# Shaping a nanobody interface with PemK

The starting design is a 118-residue nanobody directed at the growth inhibitor PemK. All structures and binding effects described here are computed, and none has been measured.

Target sequence: MRGDIHRLRAPQGARGHEQSGARFAVILQSDQLMLSTLLVAPTSRSAQPQSFRPTISIGGESTQVLVEQTTAIAPERLGILVGHVSRDELDCIDDALRLALELD

Starting binder: QVQLVESGGGLVQAGGSLRLSCAASRSLSGNVLMGWYRQAPGKQRELVADIFSFDLTDYADSVKGRFTIARDNAKNTAYLQMNSLKPEDTAVYYCNADLIGDDDGELWGQGTQVTVSS

Computed backbone of the complex, before any changes:
């Protein structure tokens, strides 16, 4: 569901080096879209703060959503559900997406 | 100072069972995802099972229905019950603990060998 936070699995058929990168992501794809892939944005605590990288809380721990790195993934890359963004956090993510994509 | 200590590995015949335990040496703060990975010789390390809470679990397809992960939050301990073991399950099993959303919040155990004889 949109706003769910998942652990990411390695891509199927990945080579040994393809496990690096973000370990968690937020689902951004509309629940109205029934597609074969999912649009997600990775999270990172260490990424440089930017106005288009909203902060969310996962179990009381802060991290940033890298909306500018939104990408499509295969559904088998979704691992364990670890949380869901609040309504306010989702509003911030939506605003960041509008900024990053120059939408109004 | 925080270490993950695995126990319960060993040699077992095909069809047998083992139970792995992974305990943190001290209490972990925050939300922690615990899990088990395995690595057979010449293969990449792969996820076996994760648990975030008693009803939030994930399993590799190859172990579904045979393995069960559980956790004791009071003890910061995860357990992996492995039933109906096959020679293909032979690997070093690693405990993992991960602070959710923290790039540097991942901990690994030293691994415990599981060997399943035919």
């Amino acid at each position: 569901m949109r706003g769910d936070i998942h652990r990411l699995r390695a891509p199927q058929g990945a080579r040994g080096h393809e496990q690096s990168g973000a370990r968690f992501a937020v689902i951004l794809q509309s629940d109205q879209l029934m597609l074969s892939t999912l649009l997600v944005a990775p999270t990172s605590r260490s990424a440089q703060p930017q106005s288009f990288r909203p902060t969310i809380s996962i179990g009381g721990e802060s991290t940033q959503v890298l909306v500018e790195q939104t990408t499509a993934i295969a559904p088998e890359r979704l691992g364990i559900l670890v949380g869901h963004v609040s309504r306010d956090e989702l509003d911030c993510i939506d605003d960041a997406l509008r900024l990053a994509l120059e939408l109004d | 100072q925080v270490q993950l200590v695995e126990s319960g590995g060993g040699l077992v015949q095909a069809g047998g069972s083992l139970r792995l335990s992974c305990a943190a040496s001290r209490s972990l703060s925050g939300n922690v995802l615990m899990g088990w990975y395995r690595q057979a010789p010449g293969k990449q390390r792969e996820l076996v099972a994760d648990i975030f809470s008693f009803d939030l679990t994930d399993y590799a397809d190859s172990v579904k229905g045979r393995f069960t992960i559980a956790r004791d939050n009071a003890k910061n301990t995860a357990y992996l019950q492995m039933n109906s073991l096959k020679p293909e399950d032979t690997a070093v099993y690693y405990c993992n603990a991960d602070l959710i959303g923290d790039d540097d919040g991942e901990l690994w155990g030293q691994g415990t060998q599981v060997t399943v004889s035919s």

Residues are numbered sequentially along each chain, not by an antibody scheme. The binder's Leu33, Phe52 and Ile100 cover a hydrophobic patch formed by target Phe24, Ile58, Ile80 and Val82. Its Asp58, Asp98, Asp102 and Glu106 form salt bridges among target Arg7, Arg9, Arg23 and Arg45, while its Asp103, in CDR3, hydrogen-bonds along target Ser44 to Ser46.

Each variant changes binder residues in the baseline, the best design so far.

## Variant 1

Leu33 to Asn, Asp50 to Gly and Asp103 to Thr give the baseline a large predicted advantage. No reliable pose emerges, so only the old contacts offer clues. Positions 33 and 50 both lie against target Ile80, which polar Asn and tiny Gly probably cover poorly. Thr also lacks the charge that Asp103 brings to target Ser44 and Ser46.

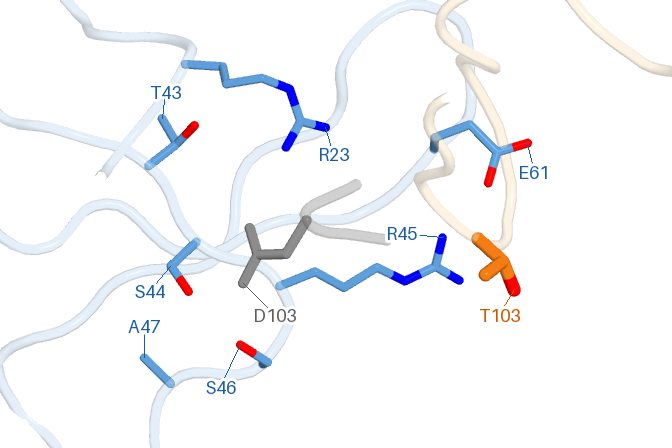
Asp103 to Thr near target Ser44, Arg45 and Ser46, overlaid on the earlier pose, with the old side chain gray, the new one orange and target residues blue. Here and below, any dashes link polar atoms that lie close in one sampled model; only those that persist from model to model count as bonds in the text.

## Variant 2

Leu33 to Ile, Leu56 to Ile and Ile100 to Val are expected to raise affinity. In CDR1, Leu33 touches target Arg7 and Ile80, whereas Ile33 also reaches Phe24 and Val82. In CDR2, Ile56 settles against target Ile80, which Leu only grazes. Val100 keeps its predecessor's contacts. Fuller coverage of the hydrophobic patch is the likely benefit, and this variant becomes the baseline.

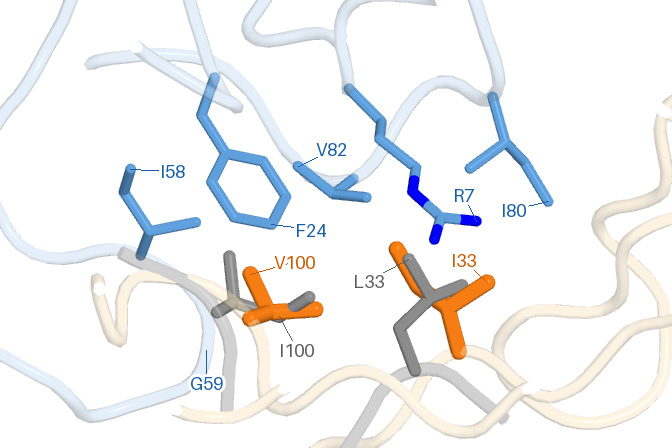
Ile100 to Val and Leu33 to Ile beside target Arg7, Phe24, Ile80 and Val82.

## Variant 3

With Asp50 to Ser, Phe52 to Trp and Glu106 to Leu, predicted binding deteriorates sharply, leaving no dependable pose. Both acids form salt bridges with target Arg7 in the baseline, and neither replacement can. Trp may also be too large for Phe52's place against target Ile80 and Val82.

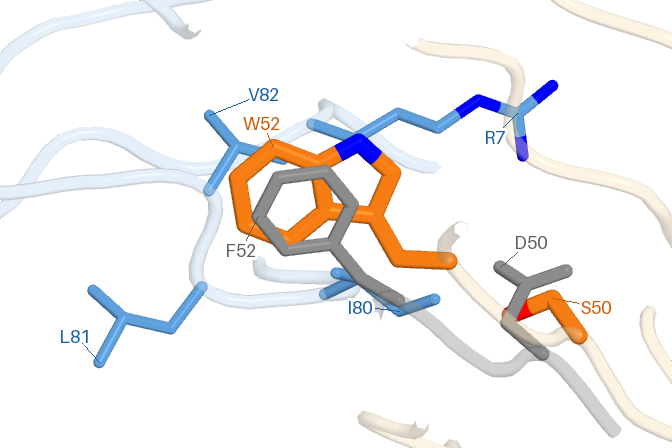
Phe52 to Trp and Asp50 to Ser near target Arg7, Ile80 and Val82.

## Variant 4

Asp50 to Trp, Asp58 to Leu and Asp98 to Trp leave the baseline far ahead in predicted binding. The three aspartates pair with target Arg7, Arg9 and Arg23. Their replacements are uncharged and bulkier, so lost attraction and crowding are both plausible, but no trustworthy pose is available to distinguish them.

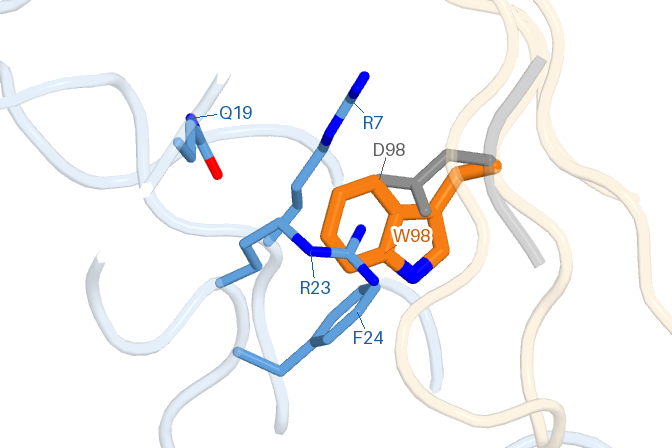
Asp98 to Trp near target Arg7, Arg23 and Phe24, overlaid on the earlier pose.

## Variant 5

Asp58 to Ile, Asp98 to Gln and Asp104 to Asn are expected to lower affinity greatly. The binder cannot be placed with confidence. It gives up three negative charges facing an arginine-rich surface, including Asp58's salt bridge to target Arg9. Asp104 only brushes target Arg23, making it a less obvious cause.

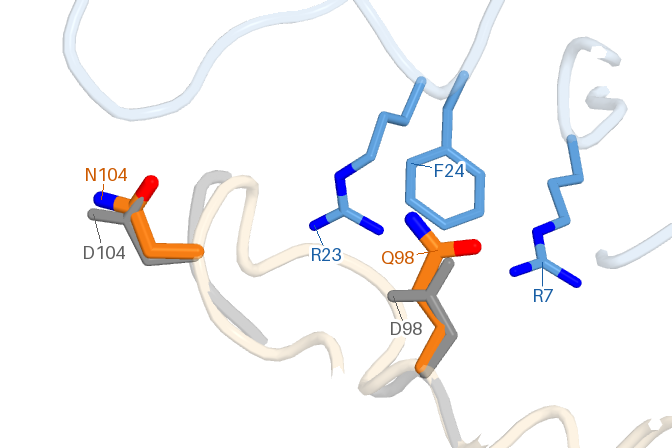
Asp98 to Gln and Asp104 to Asn near target Arg7 and Arg23, overlaid on the earlier pose.

## Variant 6

With Asp58 to Glu, Asp98 to Ser, Asp102 to Asn and Asp103 to Gln, predicted binding falls steeply and the pose is uncertain. Again three charges disappear, one of them from the hydrogen-bonding site at target Ser44 and Ser46. Glu58 keeps its charge but may reach target Arg9 differently. No single change can be blamed.

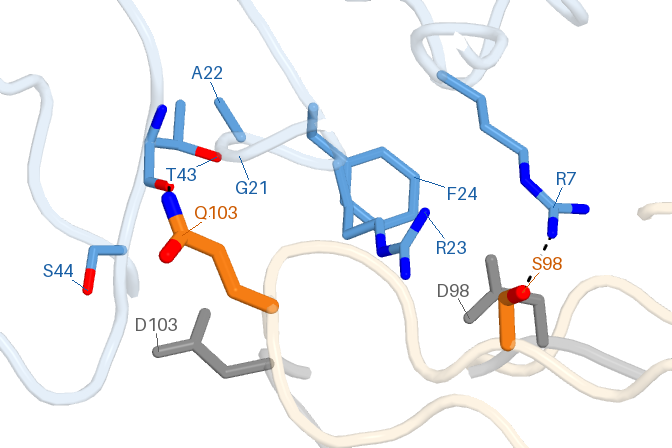
Asp103 to Gln and Asp98 to Ser near target Arg7, Arg23 and Ser44.

## Variant 7

Phe52 to Glu, Asp103 to Tyr and Gly105 to Glu hand the baseline a wide predicted lead. No convincing pose forms. Glu52 would bring charge against hydrophobic target Ile80 and Val82, while Tyr103 would put a large ring where a carboxylate accepts hydrogen bonds. Gly105 has little target contact to lose.

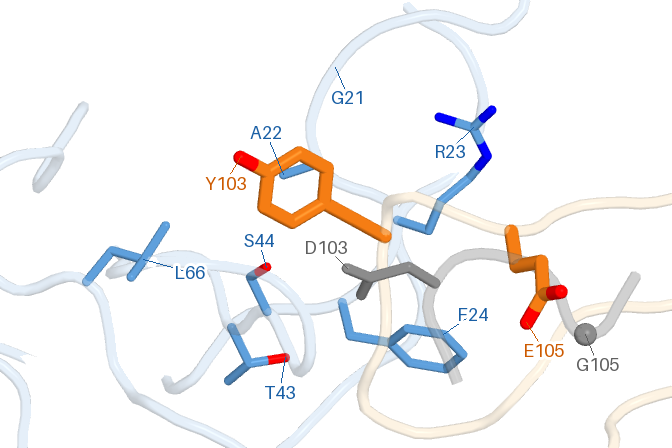
Asp103 to Tyr and Gly105 to Glu near target Arg23, Phe24 and Ser44.

## Variant 8

Ile33 to Val, Val100 to Trp and Asp104 to Glu are expected to lower affinity. Of Ile33's four target partners, the shorter Val keeps only Ile80. Trp100 retains target Phe24 and Ile58 but misses Val82, and binder Asp103 loses its hold on target Ser44. Glu104 stays peripheral. The hydrophobic patch appears to reward fit more than bulk.

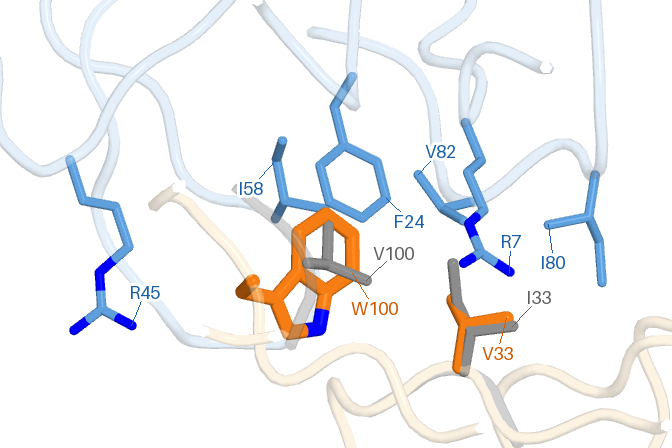
Val100 to Trp and Ile33 to Val near target Phe24, Ile80 and Val82, with the old binder overlaid on the new pose.

## Variant 9

With Asp98 to Leu, Leu99 to Asp, Gly101 to Ala and Asp103 to Glu, predicted binding improves, and these CDR3 changes enter the baseline.

Leu98 trades two salt bridges for packing against target Arg7 and Phe24, while binder Glu106 picks up target Arg23. Asp99 makes no lasting contact. Where Gly101 only skims the surface, Ala rests on target Gly59 and Glu61 and bonds through its backbone to Arg45. Glu103 loses the hydrogen bonds along target Ser44 to Ser46 but lies against Arg23, Phe24 and Arg45. Added packing may outweigh the lost polar contacts, and an acid at position 98 is evidently dispensable here.

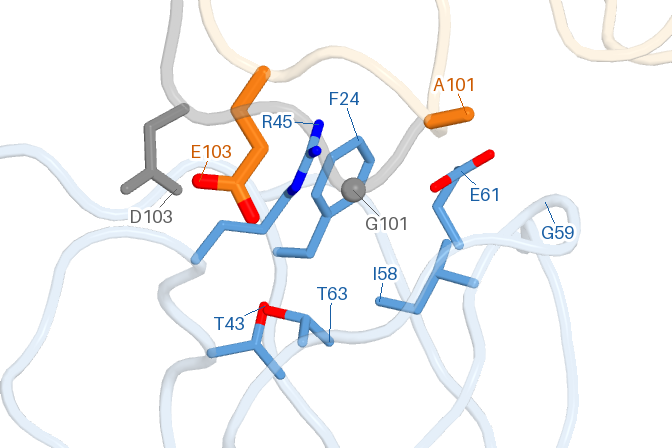
Asp103 to Glu and Gly101 to Ala near target Phe24, Arg45, Gly59 and Glu61.

## Variant 10

Leu28 to Ile, Leu98 to Ser and Gly105 to Asn give the variant the predicted advantage, making it the baseline. Ser98 replaces Leu's packing with a hydrogen bond to target Arg7. Positions 28 and 105 have no steady target contact before or after, though they could influence loop shape.

Elsewhere, binder Ala101 shifts its backbone bond to target Thr63, Asn31 shifts its bond from target Gly59 to Ile58, and Glu103 now bonds along target Ser44 to Ser46. The gain may reflect this wider resettling.

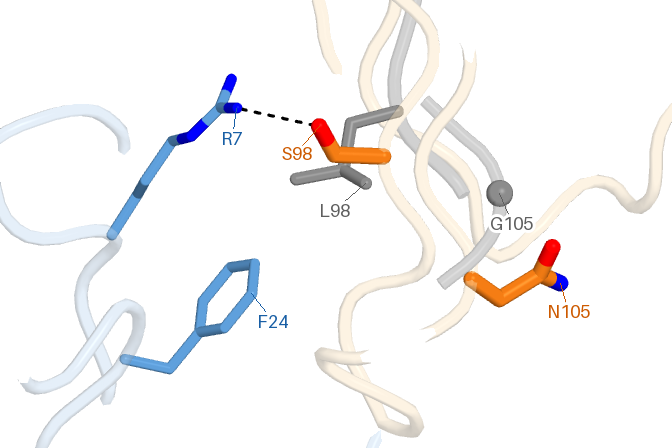
Leu98 to Ser and Gly105 to Asn, shown with target Arg7 and Phe24.

## Variant 11

Asp50 to Gly, Ile56 to Val and Asp58 to Glu are expected to weaken binding severely, and yield no reliable pose. Gly50 cannot keep the salt bridge to target Arg7, Val56 offers target Ile80 less surface, and Glu58 lengthens the link to target Arg9. Together they probably loosen CDR2's hold.

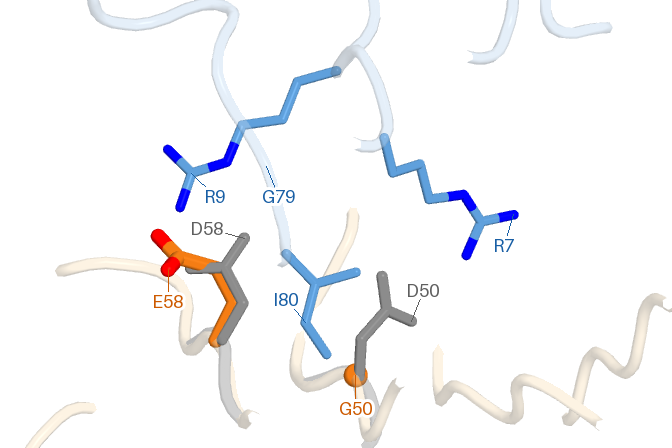
Asp58 to Glu and Asp50 to Gly near target Arg7, Arg9 and Ile80, overlaid on the earlier pose.

## Variant 12

With Val100 to Ile, Ala101 to Glu and Asp102 to Val, predicted binding drops heavily and the pose is unresolved. Ala101 lies against target Glu61, so an acid there invites repulsion. Val102 also forfeits a salt bridge to target Arg45. Ile100, which the starting design accommodates, seems a less likely cause.

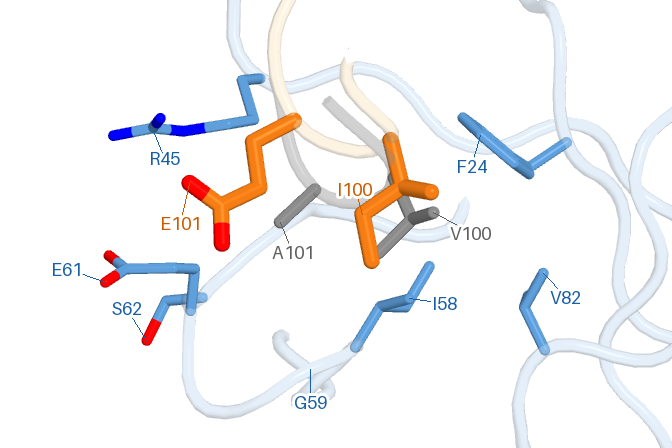
Ala101 to Glu and Val100 to Ile near target Phe24, Ile58 and Glu61.

## Variant 13

Ser98 to Trp, Asp99 to Lys and Glu103 to Ser put the baseline far ahead in predicted binding, with no credible pose for the variant. Lys99 could relieve the like-charge pairing of Asp99 with target Glu61. Any such benefit may be swamped by Trp98 crowding target Arg7, or by Ser103 falling short of Glu's hydrogen-bond partners.

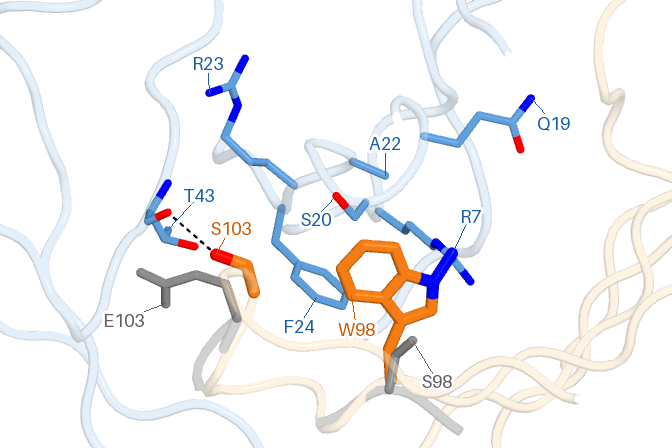
Glu103 to Ser and Ser98 to Trp near target Arg7, Arg23 and Phe24.

## Variant 14

Ile51 to Val, Thr57 to Gln, Asn96 to Gln and Glu103 to Gly are expected to lower affinity. Positions 51 and 57 still only graze target Ile80, and position 96 keeps its hydrogen bond to target Arg7. Gly103, however, loses all of Glu's contacts with target Arg23 and Ser44 to Ser46. That is the likeliest cause, although binder Asp104 picks up a bond to target Ser44.

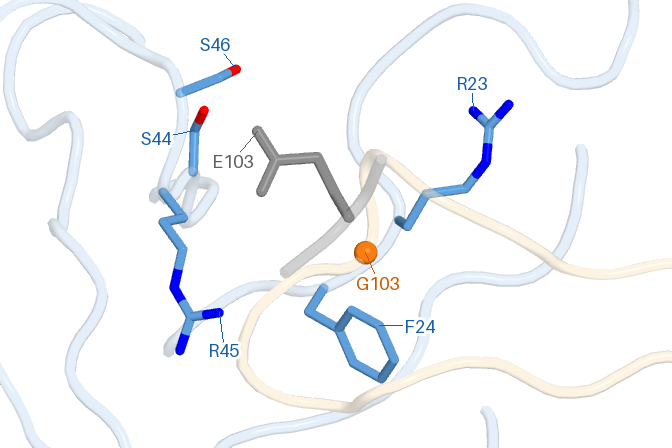
Glu103 to Gly beside target Arg23, Ser44, Arg45 and Ser46.

## Variant 15

With Asn31 to Glu, Ala101 to Leu and Glu103 to Asp, predicted binding deteriorates greatly, and no firm pose remains. Asn31 bonds to the backbone of target Ile58, and Glu lacks its donor amide. Leu101 may crowd target Glu61. Asp103 is compatible with earlier baselines, though perhaps less so with the altered loop.

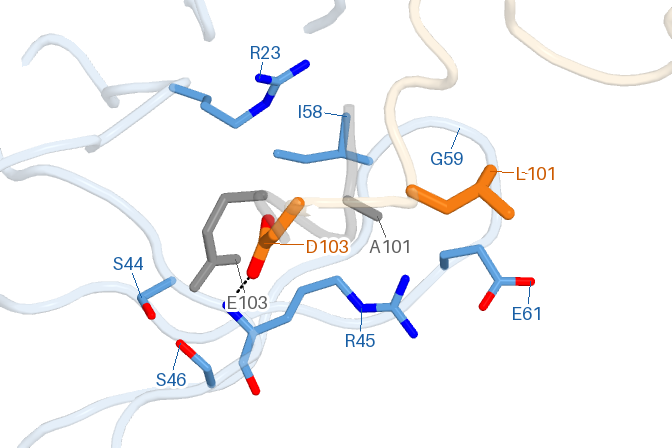
Glu103 to Asp and Ala101 to Leu near target Ser44, Ser46 and Glu61, overlaid on the earlier pose.

## Variant 16

Asn31 to Asp, Val100 to Phe and Glu103 to Gln leave the baseline with a large predicted advantage. The pose is again uncertain. Asp31 loses the donor amide, Phe100 adds bulk against target Phe24, Ile58 and Val82, and Gln103 removes the charge beside target Ser44 to Ser46. Any of these could contribute.

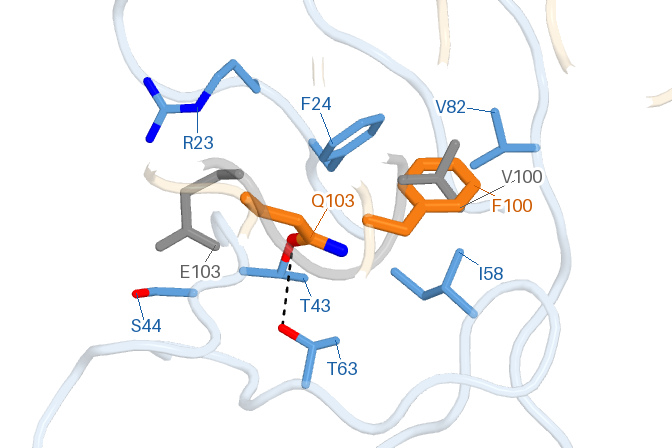
Val100 to Phe and Glu103 to Gln near target Phe24, Ser44, Ile58 and Val82.

## What PemK asks of a binder

The best design is variant 10, which also carries the changes from variants 2 and 9. Its predicted binding is far better than the start's, and its modelled interface is moderately confident.

Final binder: QVQLVESGGGLVQAGGSLRLSCAASRSISGNVIMGWYRQAPGKQRELVADIFSFDITDYADSVKGRFTIARDNAKNTAYLQMNSLKPEDTAVYYCNASDVADEDNELWGQGTQVTVSS

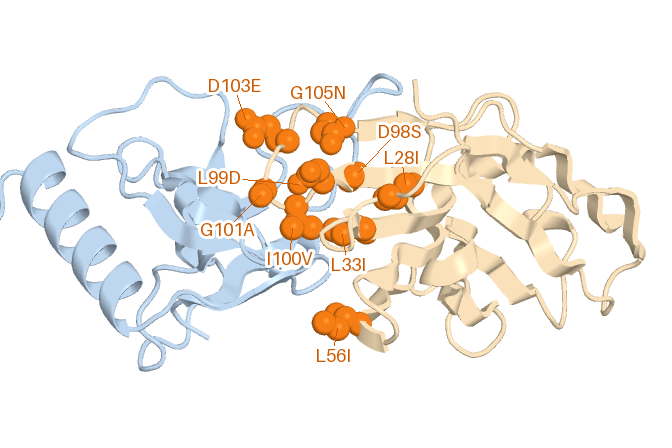
The final complex, with the target pale blue, the binder pale orange and side chains that differ from the start as orange spheres.

Because changes come in groups, preferences at single positions remain inferences. The predictions favor closely fitting hydrophobic residues, binder Ile33, Phe52, Ile56 and Val100, over target Phe24, Ile58, Ile80 and Val82. Around them, they favor acids at binder positions 50 and 106 for target Arg7, at 58 for Arg9 and at 102 for Arg45. Position 103 appears to need a carboxylate near target Ser44 to Ser46, with Glu serving in the final loop. Binder Asn31 and the small Ala101 supply further hydrogen bonds, and position 98 can meet target Arg7 with a neutral Ser.

The predictions disfavor aromatic bulk at binder positions 98, 100 and 103, acids at 31 and 101, polar or charged side chains on the hydrophobic patch, and replacement of the CDR2 aspartates at 50 and 58.